The target is the putative Se/S carrier protein-like domain-containing protein of [Clostridium] aminophilum, possibly a single domain of it: MREKKDYIILTFSTTRSAMRFEAFAAENGIPGRTIPVPREISAGCGIAWRMDVGAYGEYRETIRSGGTAPEKVTAVKM

The starting binder is a nanobody, numbered sequentially along its chain rather than by an antibody scheme: QVQLQESGGGLVQAGGSLRLSCAASGTNYRIAEMGWYRQAPGKEREFVAAIFDNGITNYADSVKGRFTISRDNAKNTVYLQMNSLKPEDTAVYYCAVEFRTGRGSELLYYWGQGTQVTVSS

A model of the two together, with the target as the first chain:
């Protein structure tokens, strides 16, 4: 049986902030990867970070306190 | 002004149950995410559970299977049903909410004042 999975999508107001987040994530071992912003999500730039829901729960405080906080956090099934 | 009102804390014996509630008021913004954190004495605040406006949930490993988060979007209220409570669950539990703004230009995140949960052996 094929099932969609739950993901957390972080979106950013600018490409520069998305790139800074990617570097921050690499430095802090935050799981995930960059993706094109999904069609159903409105964002300031076309780059988003996708990560598993469980991983987001684990790294949530690090992400929000790290000075590169995303503009919006969206839960999706994909 | 956004206000968060937590309730439902208290003293309970190990193995018992409690149901926490948090009602958000004072805003026209849609609440995208509601959740719970906890802080035990001498420890850092830790994530417990969250629920998004589309029903997707996220739980800390330490509470999976014992706690259930739910929300009533009409009342802007989140609930945490806590079953099979252990002394290790003793903490101040904080409600947190994130708003989805129409502009999407900034992250709006608010904390409650906390409610004490004490689980005795």
């Amino acid at each position: 049986m094929r099932e969609k999975k739950d993901y957390i999508i972080l979106t950013f107001s600018t490409t520069r902030s998305a790139m800074r987040f990617e570097a921050f994530a690499a430095e802090n071992g935050i799981p995930g990867r960059t993706i094109p912003v999904p069609r159903e999500i409105s964002a300031g730039c076309g780059i988003a970070w996708r990560m598993d829901v469980g991983a987001y729960g684990e790294y949530r405080e690090t992400i929000r306190s790290g000075g590169t906080a995303p503009e919006k956090v969206t839960a999706v099934k994909m | 002004q956004v206000q968060l009102q937590e309730s439902g804390g208290g003293l309970v014996q190990a193995g018992g149950s409690l149901r926490l509630s948090c009602a958000a008021s004072g805003t026209n913004y849609r609440i995208a995410e509601m959740g719970w954190y906890r802080q035990a004495p001498g420890k850092e605040r830790e994530f417990v559970a969250a629920i998004f406006d589309n029903g997707i949930t996220n739980y800390a490993d330490s509470v999976k299977g014992r706690f259930t988060i739910s929300r009533d979007n009409a009342k802007n209220t989140v609930y945490l049903q806590m079953n099979s409570l252990k002394p290790e669950d003793t903490a101040v539990y904080y409600c947190a909410v994130e708003f989805r703004t129409g502009r999407g230009s900034e992250l709006l995140y608010y904390w409650g004042q906390g409610t004490q949960v004490t689980v005795s052996s």

All structures and binding effects described here are computed, not measured.

Changing the binder's Ala50 to Asp and Ile56 to Ala, both in CDR2, is predicted to impair binding. Ala50 only grazes target Arg60, whereas Ile56 rests against target Asp6, Ala75 and Val76. The variant cannot be placed reliably on the target. Shortening Ile56 probably removes useful packing, though the new charge at position 50 may also contribute. The starting design remains the current lead.

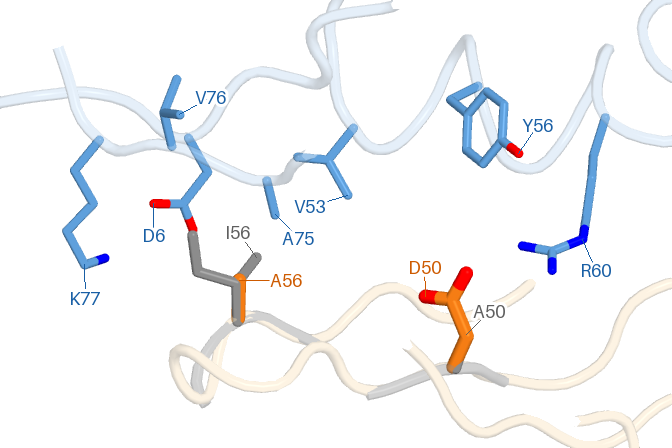
Ile56 to Ala and Ala50 to Asp are overlaid on the earlier pose near target Asp6, Arg60, Ala75 and Val76, with old side chains gray, new ones orange and target residues blue. In every panel, a dashed line is a polar contact in that particular model; the text counts only contacts that most of the models share.

Substituting Asn54 to Val in CDR2 and Arg100 to Ser in CDR3 is predicted to be harmless but no help, so neither is kept. Asn54 hydrogen bonds to the backbone of target Ala75, and valine replaces that bond with nonpolar contact. Serine removes a positive charge close to target Lys72 and bonds to the backbone of target Glu71. The gains and losses may simply cancel.

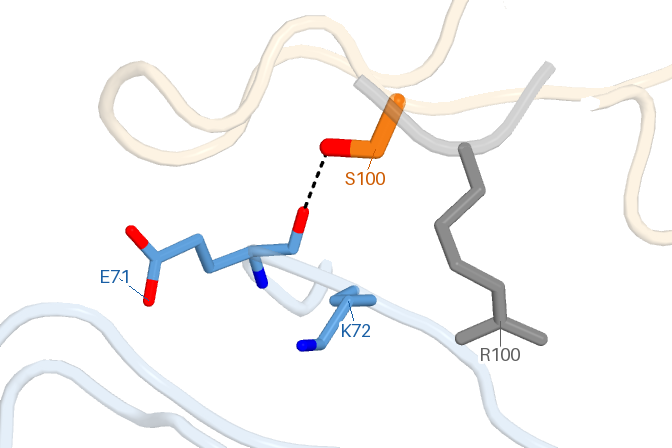
Arg100 to Ser is shown beside target Glu71 and Lys72, with the old binder overlaid on the new pose.

With Asn58 to Gly in CDR2 and Phe99 to Val in CDR3, the variant is expected to be a much stronger binder, and it becomes the current lead. Asn58 lies against target Val53 and hydrogen bonds to its backbone, while glycine only brushes target Val53 and Gly54. Position 99 has no steady contact in either form. The binder's Glu33 and Tyr109 lose contacts with target Arg64, but its framework gains: Tyr37 bonds to the backbone of target Gly57, and Phe47 reaches target Gly54 and Glu58. Removing the side chain at 58 may let the framework settle against this helix, although the two substitutions are not tested separately.

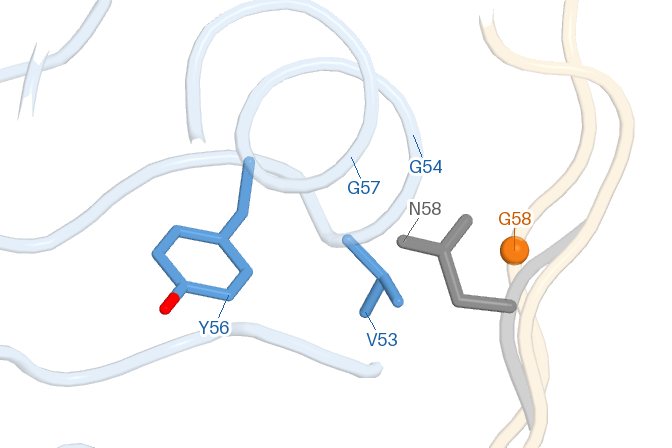
Asn58 to Gly is shown with target Val53, Gly54, Tyr56 and Gly57.

Tyr59 to Gln in CDR2, together with Leu107 to Phe in CDR3, is predicted to leave binding about the same. Both residues at 59 make only slight contact with target Gly54. Leu107 touches target Arg64 and Val73, and phenylalanine retains just the Arg64 contact, so the larger ring offers no evident advantage. The current lead stays.

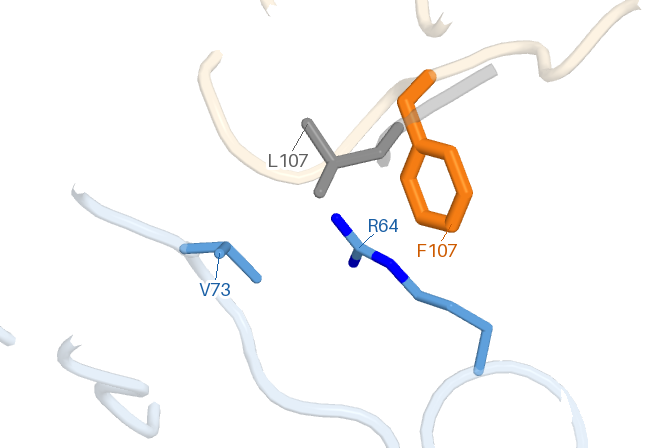
Leu107 to Phe is shown with target Arg64 and Val73.

The predicted effect of Glu33 to Ser in CDR1 and Thr101 to Asp in CDR3 is neutral, and neither is adopted. Serine gives up the salt bridge from Glu33 to target Arg60, while position 101 has no lasting contact before or after. The binder's Glu98 gains a hydrogen bond to target Tyr56 and loses its salt bridge to target Arg64.

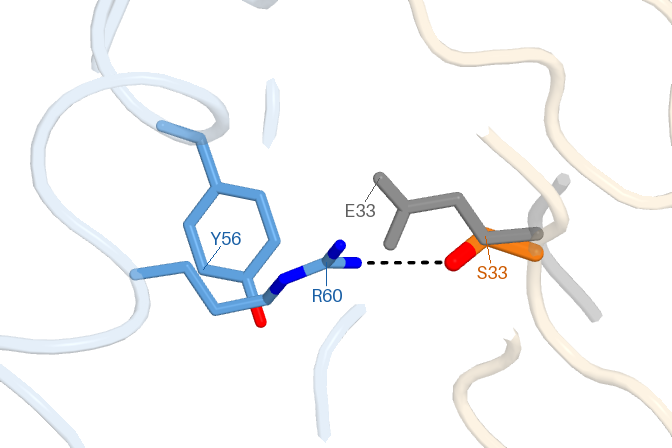
Glu33 to Ser is shown near target Tyr56 and Arg60.

Pairing Glu33 to Ser with Ser105 to Gly in CDR3 is likewise predicted to make little difference, leaving the current lead in place. The bridge to target Arg60 is again lost, as is a faint contact between Ser105 and target Glu71. Glu98 again bonds to target Tyr56, and Tyr109 regains target Arg64. The charge at 33 therefore seems dispensable, perhaps because the binder's Glu98 also pairs with Arg60.

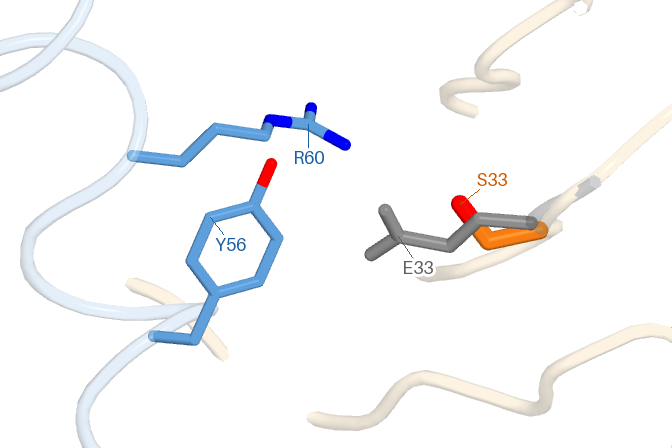
Glu33 to Ser is shown with target Tyr56 and Arg60 in the variant that also carries Gly105.

Ile56 to Lys with Leu107 to Val is predicted to impair binding severely, and the variant is dropped. In the current lead, Ile56 fits among target Asp6, Val53, Ala75 and Val76, and Leu107 meets target Arg64 and Val73. No dependable binding arrangement emerges for the variant. Lysine might seem a partner for Asp6, but its charge probably suits this mostly nonpolar patch poorly, and the shorter valine may lose packing too.

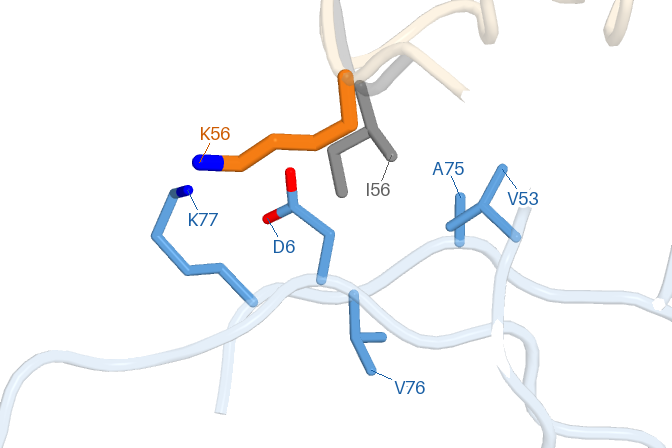
Ile56 to Lys is overlaid on the earlier pose among target Asp6, Val53, Ala75, Val76 and Lys77.

A variant with Phe52 to Val and Ile56 to Leu, both in CDR2, is expected to be a far weaker binder and is set aside. Phe52 covers target Ile8, Val53 and Ala75, next to the surface held by Ile56. Both replacements are hydrophobic, yet the modelled position of the binder becomes uncertain. Size and shape appear to matter: valine is much smaller than phenylalanine, and leucine branches differently from isoleucine.

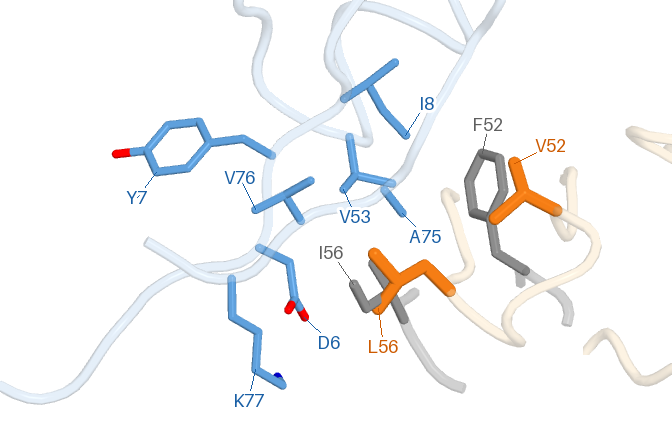
Ile56 to Leu and Phe52 to Val are shown near target Asp6, Ile8, Val53, Ala75 and Val76.

Combining Ser105 to Gly with Tyr109 to Leu in CDR3 is predicted to be harmful, so the current lead stands. Position 105 stays in light contact with target Glu71. Tyr109 only skims target Arg60, whereas leucine lies against both Arg60 and Arg64, and the backbone of the binder's Leu107 gains a hydrogen bond to Arg64. These added contacts do not explain the outcome.

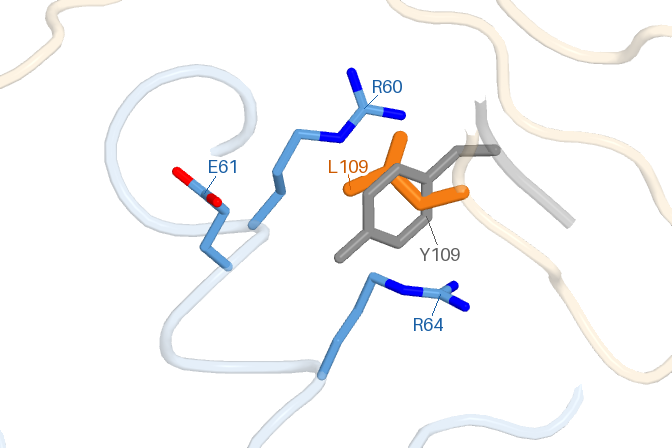
Tyr109 to Leu is shown with target Arg60, Glu61 and Arg64.

For Gly58 to Ala with Glu98 to Tyr in CDR3, the predicted effect is strongly negative, and both are discarded. Gly58 sits by target Val53 and Gly54, and Glu98 forms salt bridges with target Arg60 and Arg64. The variant has no trustworthy modelled complex. Tyrosine cannot balance the arginines' charge, and a methyl group at 58 may crowd the target helix. Either could be responsible.

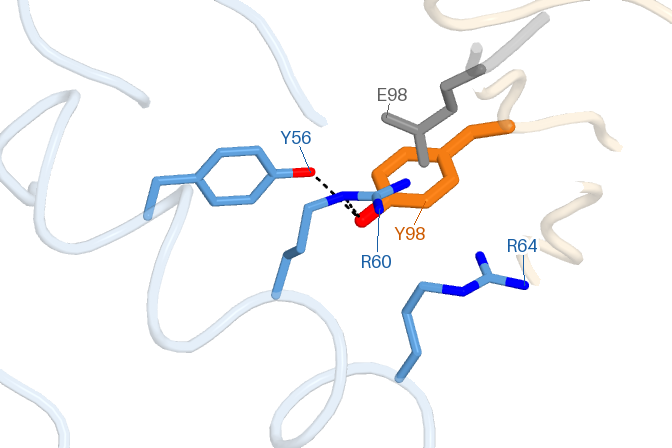
Glu98 to Tyr is shown near target Tyr56, Arg60 and Arg64.

Glu33 to Gln plus Ile56 to Arg is predicted to be very harmful and is not retained. Glutamine removes the charge facing target Arg60, and arginine puts a long, charged side chain where isoleucine meets target Val53, Ala75 and Val76. How the variant would sit is unresolved. Since serine at 33 is tolerated, position 56 is the likelier cause.

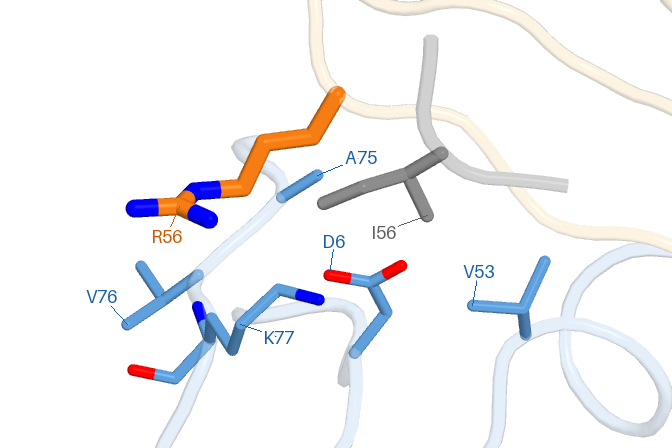
Ile56 to Arg is shown with target Asp6, Val53, Ala75, Val76 and Lys77.

Substituting Glu33 to Leu and Asn54 to Phe is predicted to impair binding greatly, so the current lead is unchanged. Leucine trades the salt bridge with target Arg60 for contact with target Tyr56. Phenylalanine loses the hydrogen bond to target Ala75 and, unlike valine earlier, makes no steady contact in its place. The binder's Glu98 also loses its bridge to target Arg64. Lost polar contacts alone seem an insufficient explanation, given the tolerated serine and valine, so bulky nonpolar groups may fit poorly at one or both sites.

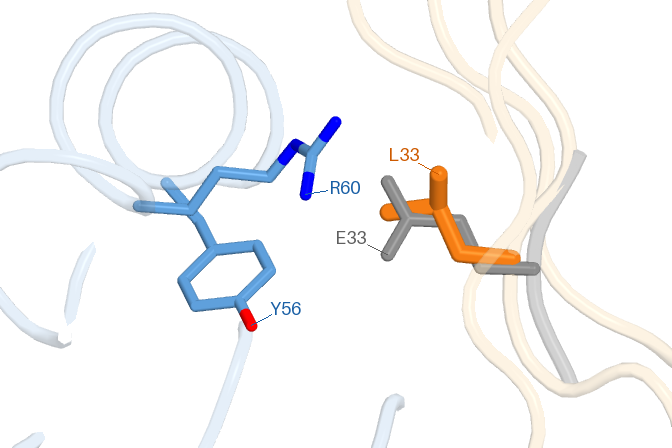
Exchanging Glu33 for Leu is shown beside target Tyr56 and Arg60.

Phe52 to Leu with Ile56 to Pro is expected to give a much weaker binder and is also left behind. The original pair covers target Ile8, Val53, Ala75 and Val76, whereas the variant finds no well-defined placement. Leucine lacks the broad aromatic face, and proline may distort the CDR2 backbone as well as cover less surface.

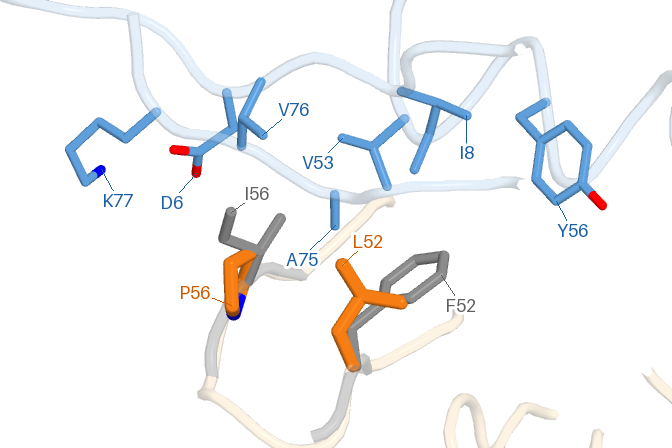
Ile56 to Pro and Phe52 to Leu are overlaid on the earlier pose near target Asp6, Ile8, Val53, Ala75 and Val76.

The predicted effect of Phe52 to Arg and Glu98 to Lys is sharply negative, and neither is kept. The modelled complex is again unreliable. Arginine brings charge to the nonpolar surface around target Ile8 and Ala75, while lysine would replace attraction to target Arg60 and Arg64 with repulsion. Both are plausible causes.

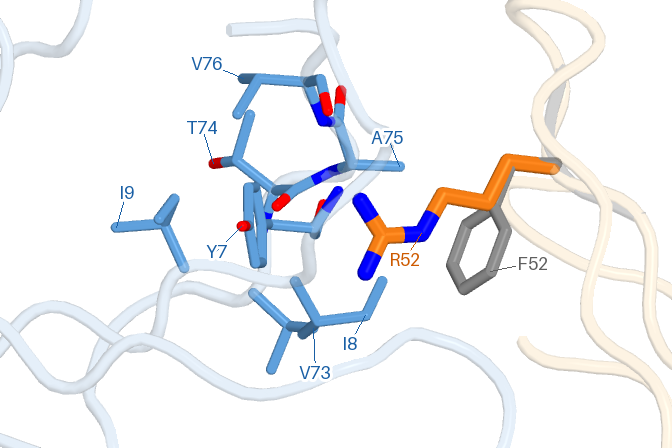
Phe52 to Arg is overlaid on the earlier pose near target Ile8, Val73, Ala75 and Val76.

Changing Thr57 to Tyr and Gly58 to Arg in CDR2 is predicted to impair binding heavily, and the current lead holds. Thr57 makes marginal contact with target Val53, and Gly58 with target Val53 and Gly54. With both enlarged, no convincing docked arrangement is found. Crowding is a reasonable inference, consistent with the poorer predictions for designs carrying asparagine or alanine at 58.

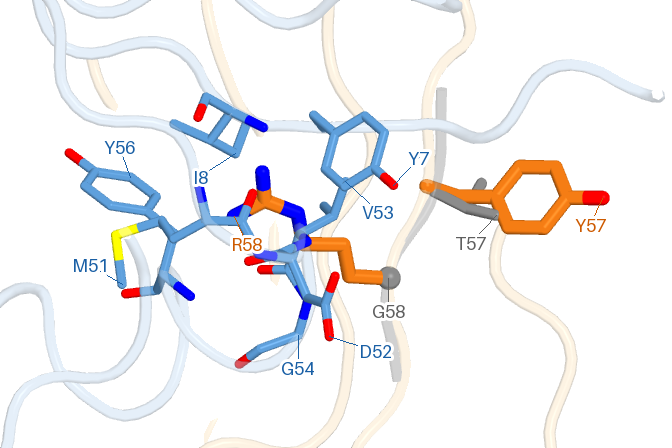
Gly58 to Arg and Thr57 to Tyr are overlaid on the earlier pose near target Asp52, Val53, Gly54 and Tyr56.

Ala32 to Ile with Glu33 to Asp, both in CDR1, is predicted to improve binding, and this variant becomes the current lead. Ala32 has no steady contact, while isoleucine just reaches target Val73. Aspartate keeps the salt bridge to target Arg60 with a shorter side chain. The binder's Glu98 bonds to target Tyr56, Tyr37 rests on target Gly57, and Arg100 exchanges a hydrogen bond to the backbone of target Val73 for contact with target Lys72. The fit may be snugger, but neither substitution can be credited alone.

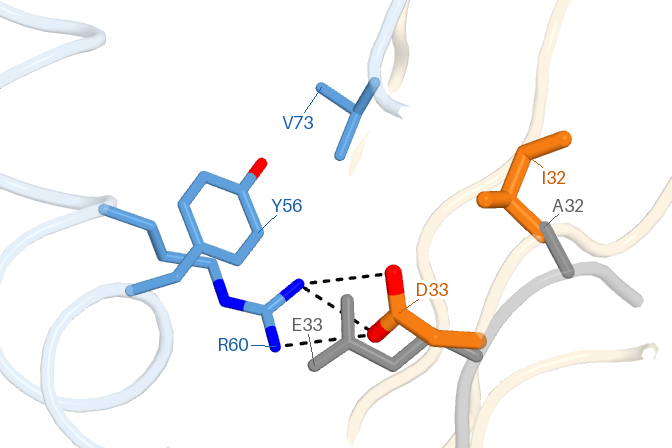
Glu33 to Asp and Ala32 to Ile are shown with target Tyr56, Arg60 and Val73.

Gly102 to Leu and Tyr109 to Leu in CDR3 are together predicted to be helpful, and both are carried forward. Position 102 makes no steady contact either way. In the design being modified, Tyr109 hydrogen bonds to target Arg60 and lies against Arg60 and Arg64, and leucine keeps only the packing with Arg60. The binder's Glu98 gains packing with target Tyr56, and Arg100 bonds to the backbone of target Glu71. Because Leu109 also appears in a variant predicted to be weaker, the benefit may come from Leu102 shaping the loop or depend on the altered CDR1.

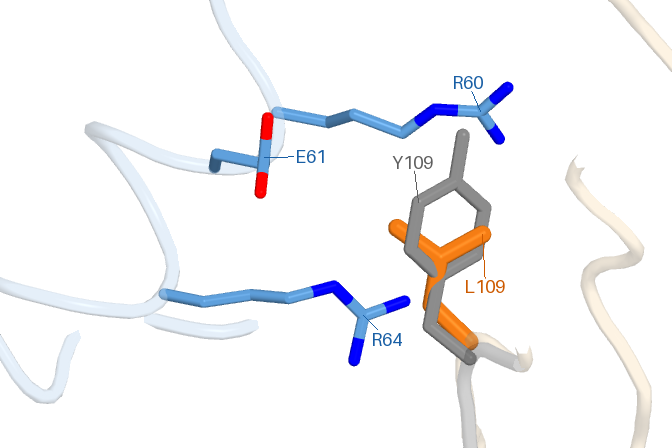
Tyr109 to Leu is shown beside target Arg60, Glu61 and Arg64 in the variant that also carries Leu102.

This is the best design overall, expected to bind far more strongly than the start, with a confidently modelled interface. It carries Ile32, Asp33, Gly58, Val99, Leu102 and Leu109: QVQLQESGGGLVQAGGSLRLSCAASGTNYRIIDMGWYRQAPGKEREFVAAIFDNGITGYADSVKGRFTISRDNAKNTVYLQMNSLKPEDTAVYYCAVEVRTLRGSELLLYWGQGTQVTVSS

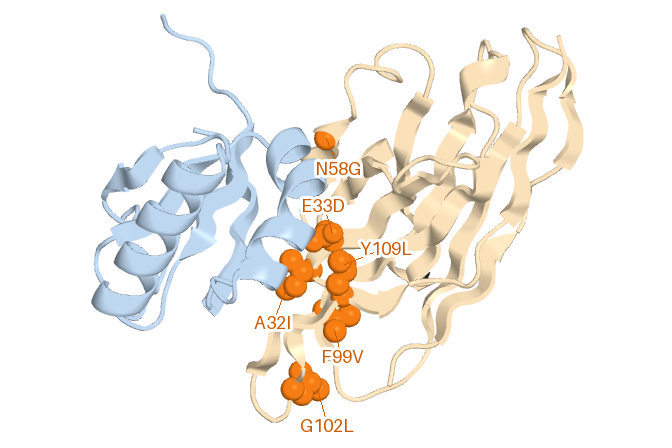
The final complex shows the target in pale blue, the binder in pale orange and the side chains that differ from the start as orange spheres.

The predictions favor a binder that meets two kinds of surface on this target. The largely nonpolar patch of target Ile8, Val53, Ala75 and Val76 suits an aromatic Phe52 and a branched Ile56, with Asn54 bonding to the target backbone alongside. Every variant that alters 52 or 56 is predicted to be weaker, though each carries two substitutions. Target Arg60 and Arg64 suit an acidic Glu98, supported by a short Asp33, whose charge appears less essential.

Between these anchors, the predictions favor glycine at binder position 58, with framework Tyr37 and Phe47 against the target helix around Gly57, and framework Arg45 and Trp111 meeting target Glu61. Leucine at 109 is favored only in context. The changes to avoid, by these predictions, are charged, smaller or reshaped side chains at 52 and 56, added bulk at 57 and 58, loss of the acid at 98, and large nonpolar groups at 33 and 54 together.